Biochemist: The target is the gliding motility lipoprotein GldH from Saprospirales: MQFRPEAWPFLLLLSCVLWGCGSDYLYERSYPIDSSNWTYADSLQFSFEIEDTLQVYNLWLEVEHSVDYDFQNLYTRIHTRFPSGQQLAEPLSLELADNVGRWFGDCNSKTCTLKIPIQEGAFFNQAGTYNITLEQFMRRDPIEGIRTIGFMVEKTDQTRQQ

The starting design is a 93-residue minibinder: GRSFIKIFKIDNKWFRAEIKSEDDPETGREILVIRVYEILPNGSLKPVFEGIFDPETGEMTPTAVGDDLDLARKISDFLTAMLRDPDQMPPEE

Backbone model:
């Protein structure tokens, strides 16, 4: 199916779909990795504001990687700085392939893209600015084949009880 | 003891494994205590598997399973294979 500029009825259908099916992102940001060559020192920064401490969110990482990426996983270390100034760090392994090496993501002949839910039903009990620092945490520096890293904070239709 | 998280996919479902290094109170050797949750579409976590992995023997001992025994077996097999691979452990320090 080719999409042509004069296909106005098709554009109207897309408009209706967007109204009913769009994601509700509080925050979305993606970083290209320079030359797909990710060093330990090249940490990625994500910063967002939380006002509603009762709102439930989904947190996503999106990984675009080469089909020639050498590993089945991507170890990261996630540093969180809370509005209070408290900080914590947590190693997080993102599995990109199954036990037999089949990629989980949506692939073409060169790259795969995988959107990974990293935190269920997240809520933020402090209002203010949150800073996330994401770094690669593999046993090799640099690693090749990671092309883009995205981070998203998505509102759900749920709120928590206090 | 170190703790870390692995996020993985089986049968088009997402899972979060929380893994913590502890000392076995009977032998004093390191063991990995594992709790696995299914990440549901609404973002909530459903417990589906618990086990203990012994890095020296490479064996997984399930200690609790959810209501889907086939899924629990697939989770156990996936994590056992992964934890036997040194590249699947986070760097030390």

Where do they meet?

Structural biologist: The binder's first strand pairs with the target strand running from Glu90 to Glu95, beside target Ile116 and Ile118. A binder helix lies near target Asn99, and the binder's tail crosses target Tyr75, Phe137 and Arg139. All structures and effects on binding here are computed, not measured. Each design is compared with the parent, the best so far.

Biochemist: Binder Ile5 rests on target Glu90 and Leu92, while Lys6 reaches target Tyr75, Ser93 and Glu95. What happens to binding with I5T+K6R?

Structural biologist: It likely goes down. Arg6 keeps lysine's partners, but Thr5 loses target Glu90 and the backbone bond to Pro91. Looser strand pairing may contribute, though neither substitution can be blamed alone.

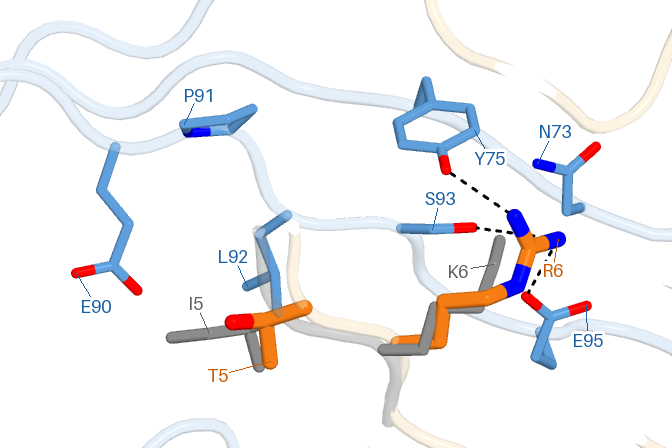
I5T+K6R near target Glu90, Leu92 and Glu95, with old side chains gray, new ones orange and target residues blue. Only one of the repeated predictions is pictured each time, with dashes for its possible hydrogen bonds; only those that persist from model to model count as bonds in the text.

Biochemist: Binder Ser44 grazes target Glu120, and Asp87 grazes target Asn73, Tyr75 and Arg139. How does S44D+D87N affect recognition?

Structural biologist: Predicted recognition is essentially the same, so the parent stays. Asp44 has no lasting contact, and Asn87 settles against target Phe71. Both positions seem peripheral.

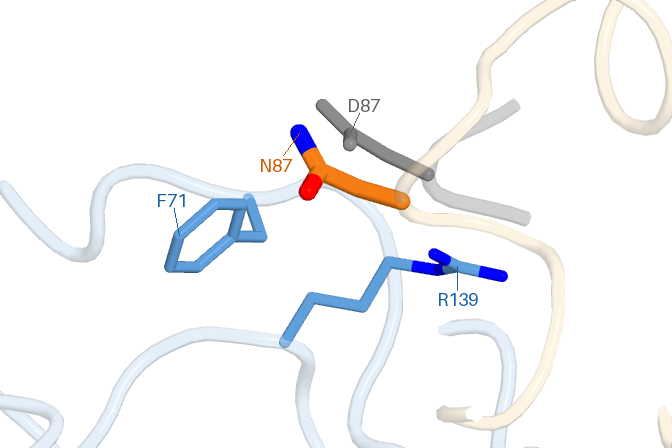
D87N with target Phe71 and Arg139.

Biochemist: In the first strand, binder Ile7 nestles against target Leu92, Ile116 and Ile118. Is I7F tighter, looser or the same?

Structural biologist: About the same in the model, and it isn't kept. Phenylalanine preserves those contacts and the strand pairing, suggesting that this hydrophobic patch accepts a ring without rewarding it.

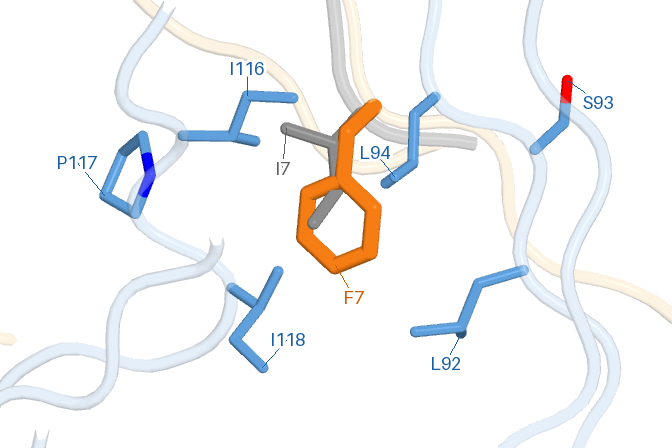
I7F with target Leu92, Ile116 and Ile118.

Biochemist: Binder Ile5 lies on target Glu90 and Leu92. In the tail, Met89's backbone bonds to target Arg139, and Pro91 touches target Phe137 and Arg139. How does I5T+M89Y+P91R change affinity?

Structural biologist: It probably raises it, making this the parent. Thr5 hydrogen-bonds to target Glu90 with strand pairing intact, and Tyr89 leans on target Arg139. Arg91, despite nearby target Arg77, contacts target Tyr40 and bonds to Phe137 through an amide hydrogen that proline lacks. Binder Glu92 gains a salt bridge to target Arg139. The tail may be better anchored, but the credit is shared.

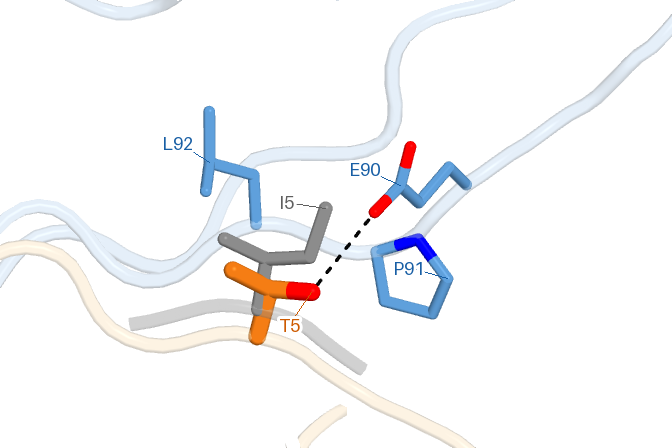
I5T with target Glu90, Pro91 and Leu92.

Biochemist: Binder Phe4 covers target Tyr75 and Pro91, and Gln88 hydrogen-bonds to target Asn73, Glu95 and, by its backbone, Tyr75. What does F4L+Q88I do to binding?

Structural biologist: It likely falls. Leu4 keeps the packing and adds target Leu92, but Ile88 cannot make side-chain hydrogen bonds, and binder Thr5 loses a backbone bond. Either loss could matter.

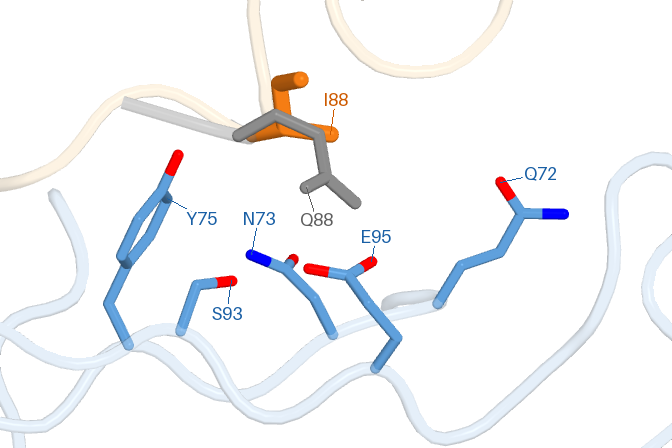
Q88I with target Asn73, Tyr75 and Glu95.

Biochemist: The binder's helical Phe78 touches target Glu95, Asp98 and Asn99. Its Arg91 contacts target Tyr40 and Phe137, and its Glu93 pairs with target Arg77. What is the effect of F78M+R91K+E93V on recognition?

Structural biologist: It is predicted to suffer. Lys91 keeps arginine's packing, but Met78 shifts to target Phe104 and Val93 gives up the salt bridge. Those two are the likelier causes.

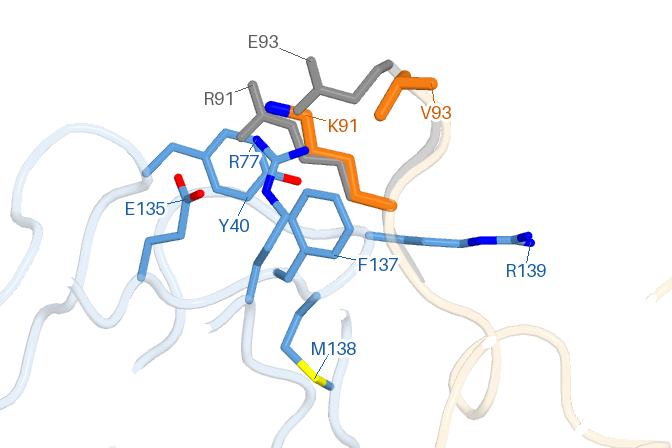
R91K+E93V with target Tyr40, Arg77 and Phe137.

Biochemist: Binder Arg16 pairs with target Glu90, Pro90 sits on target Tyr75 and Phe137, and Glu93 pairs with target Arg77. Your verdict on R16W+P90W+E93R?

Structural biologist: Much looser, by prediction. Trp90 retains proline's contacts, but Trp16 only brushes target Ile118 and Arg93 finds no stable partner. Losing both salt bridges plausibly explains much of the drop.

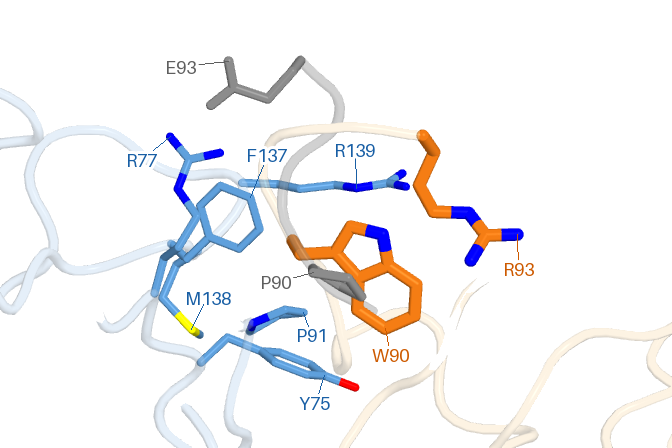
P90W+E93R with target Tyr75, Arg77 and Phe137.

Biochemist: Binder Lys9, in the first strand, lies against target Phe104. How does K9E change affinity?

Structural biologist: It probably lowers it. Glu9 still touches that ring, so the contacts don't explain this. An aromatic face may simply prefer a positive neighbour.

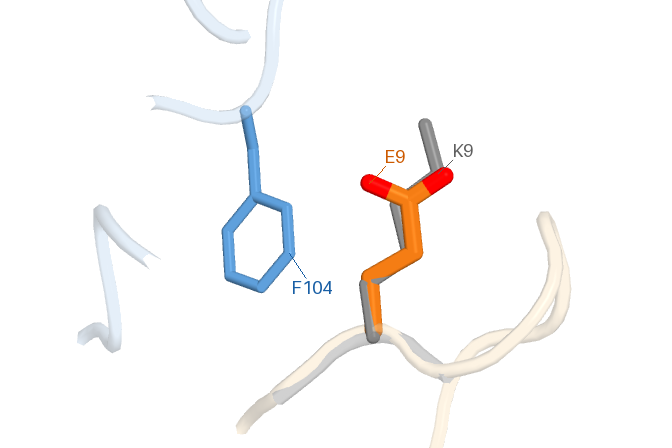
K9E with target Phe104.

Biochemist: Binder Phe8 touches target Glu95, Lys9 touches target Phe104, and Leu40 skims target Glu120. What happens with F8Y+K9L+L40F?

Structural biologist: Binding likely drops sharply. All three keep their partners, leaving the cause unclear, though both designs lacking Lys9 have fared worse.

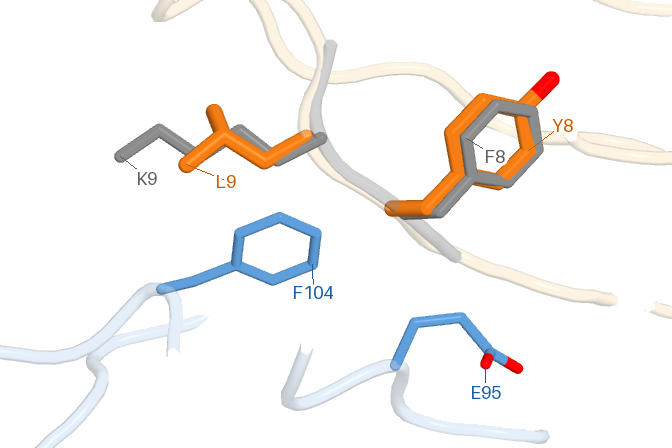
F8Y+K9L with target Glu95 and Phe104.

Biochemist: Back to binder Ile7, against target Leu92, Ile116 and Ile118. What does I7K do to recognition?

Structural biologist: It is predicted to suffer badly, and the binder can no longer be placed reliably. Phenylalanine was tolerated, so the likely problem is burying a charge among hydrophobic side chains.

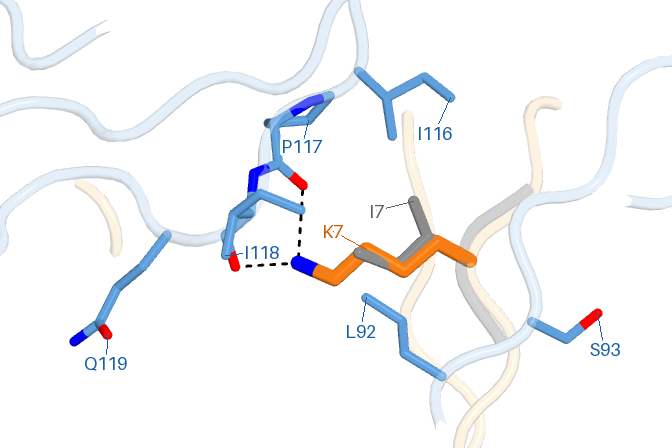
I7K with target Leu92, Ile116 and Ile118.

Biochemist: Binder Leu40 skims target Glu120, and Gln88 bonds to target Asn73, Tyr75 and Glu95. Is L40T+Q88D tighter, looser or the same?

Structural biologist: Tighter in the model, and it becomes the parent. Thr40 remains marginal. Asp88 keeps the bonds to target Asn73 and Tyr75, while binder Lys6 regains one to Tyr75. A short polar residue may fit well, despite sitting near target Glu95's like charge, but the substitutions aren't separated.

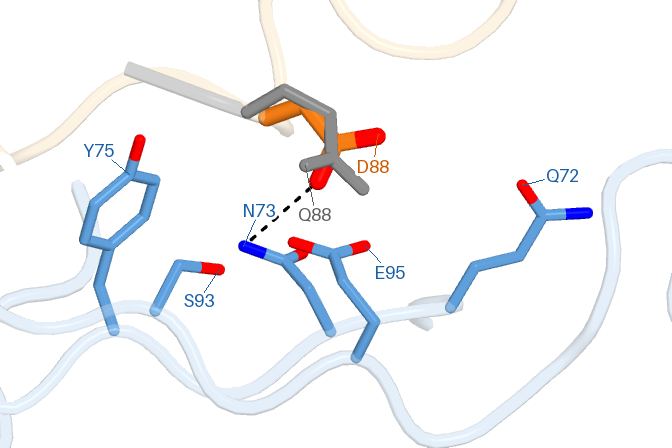
Q88D with target Asn73, Tyr75 and Glu95.

Biochemist: Binder Met82, on the helix, only just reaches target Gln72, Glu95 and Asn99. How does M82R change affinity?

Structural biologist: It probably raises it, and is carried forward. Arg82 forms a salt bridge with target Glu95 and hydrogen-bonds to Gln72, Asn99 and the Ala97 backbone. This polar patch may suit arginine better than methionine, though that needn't make those bonds essential.

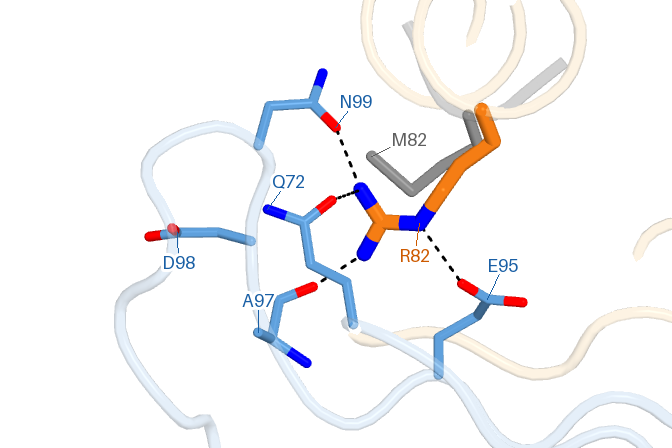
M82R with target Gln72, Glu95, Ala97 and Asn99.

Biochemist: Binder Asp88 bonds to target Asn73 and Tyr75, and Pro90 rests on target Tyr75 and Phe137. What happens to binding with D88H+P90E?

Structural biologist: It likely goes down. His88 keeps target Asn73 and adds Gln72, but it and binder Lys6 lose their bonds to target Tyr75. Glu90 keeps proline's contacts, yet brings a charge beside aromatic rings. Either substitution could be responsible.

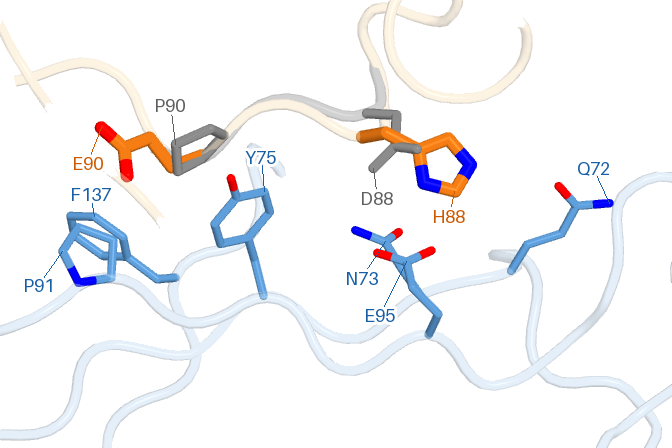
D88H+P90E with target Asn73, Tyr75 and Phe137.

Biochemist: Binder Pro90 also bonds through its backbone to target Arg139, which pairs with binder Glu92. How does P90Y+E92K affect recognition?

Structural biologist: It looks essentially unchanged in the prediction, so the parent stays. Tyr90 loses that bond but covers target Tyr75, Pro91 and Phe137, while Lys92 faces a like charge. Extra packing may offset the lost salt bridge, or that bridge may matter little.

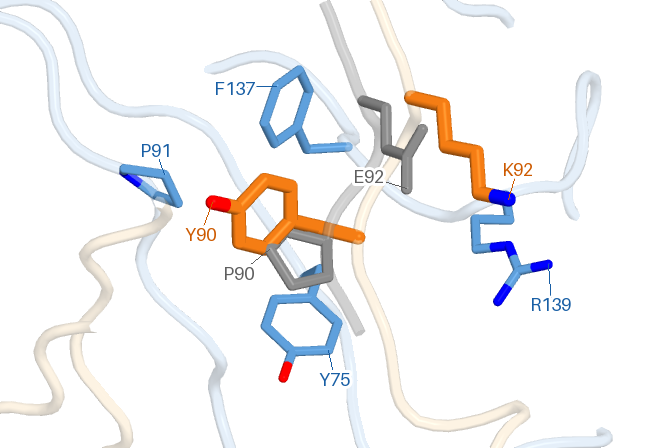
P90Y+E92K with target Tyr75, Phe137 and Arg139.

Biochemist: Binder Arg82 engages target Gln72, Glu95, Ala97 and Asn99. Your verdict on R82P?

Structural biologist: About the same, as modelled, and it isn't adopted. Pro82 merely brushes target Asn99, while binder Phe78 picks up target Phe104. Arginine's network therefore seems dispensable. Repacking may compensate, or the earlier gain may have come partly from removing methionine.

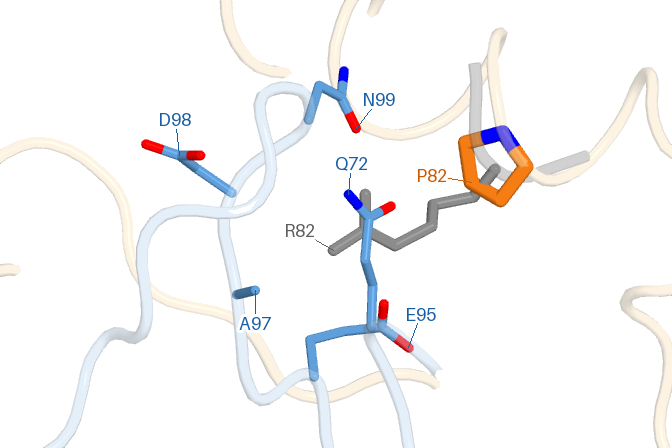
R82P with target Gln72, Glu95 and Asn99.

Biochemist: Binder Phe8 lies on target Glu95, and Asp88 bonds to target Asn73 and Tyr75. How does F8H+D88M change affinity?

Structural biologist: It probably lowers it. His8 keeps its contact, while Met88 touches target Gln72 and Asn73 but loses the hydrogen bond to the latter. That echoes Ile88, though neither was changed alone.

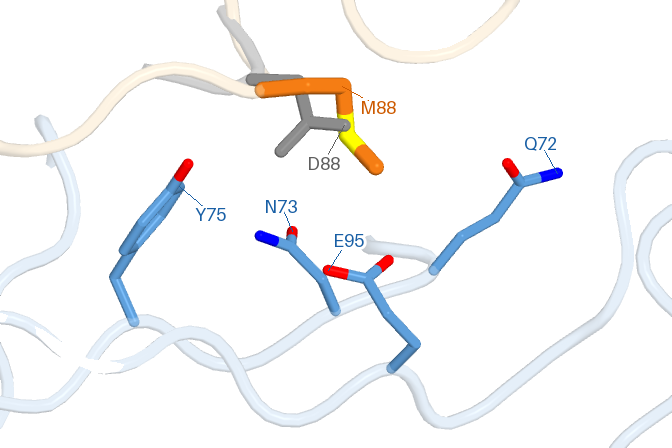
D88M with target Gln72, Asn73 and Tyr75.

Biochemist: Which design is best overall?

Structural biologist: The one carrying I5T+L40T+M82R+Q88D+M89Y+P91R, predicted to bind far better than the start, with a confidently modelled interface: GRSFTKIFKIDNKWFRAEIKSEDDPETGREILVIRVYEITPNGSLKPVFEGIFDPETGEMTPTAVGDDLDLARKISDFLTARLRDPDDYPREE

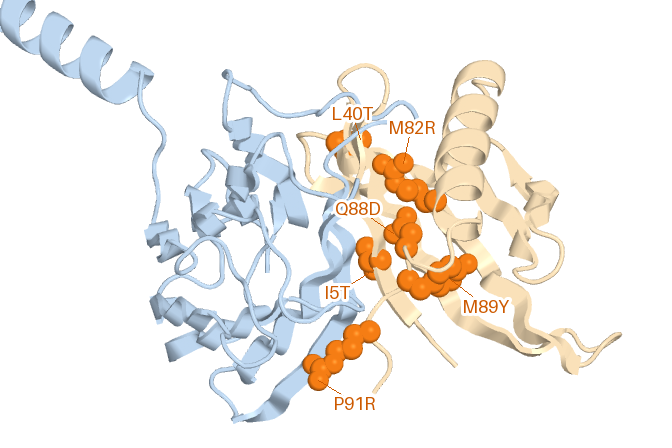
The final complex, with the target pale blue, the binder pale orange and side chains that differ from the start as orange spheres.

Biochemist: So what does this target want from a binder?

Structural biologist: The predictions favor a strand paired with target Pro91, Ser93 and Glu95, with isoleucine or phenylalanine at binder position 7 against the hydrophobic patch. They favor keeping binder Lys9 beside target Phe104. Less certainly, since these changed in groups, they favor binder Phe8 and Phe78 near target Glu95, Arg16 opposite target Glu90, and Glu93 opposite target Arg77.

In the binder's tail, the best design has a short hydrogen-bonding residue at 88, tyrosine at 89, and a residue at 91 whose backbone can bond to target Phe137. At binder position 82, arginine and proline both appear preferable to methionine. The predictions argue against lysine at 7, glutamate at 9 and, more tentatively, hydrophobic residues at 88 or removing the salt bridges at 16 and 93.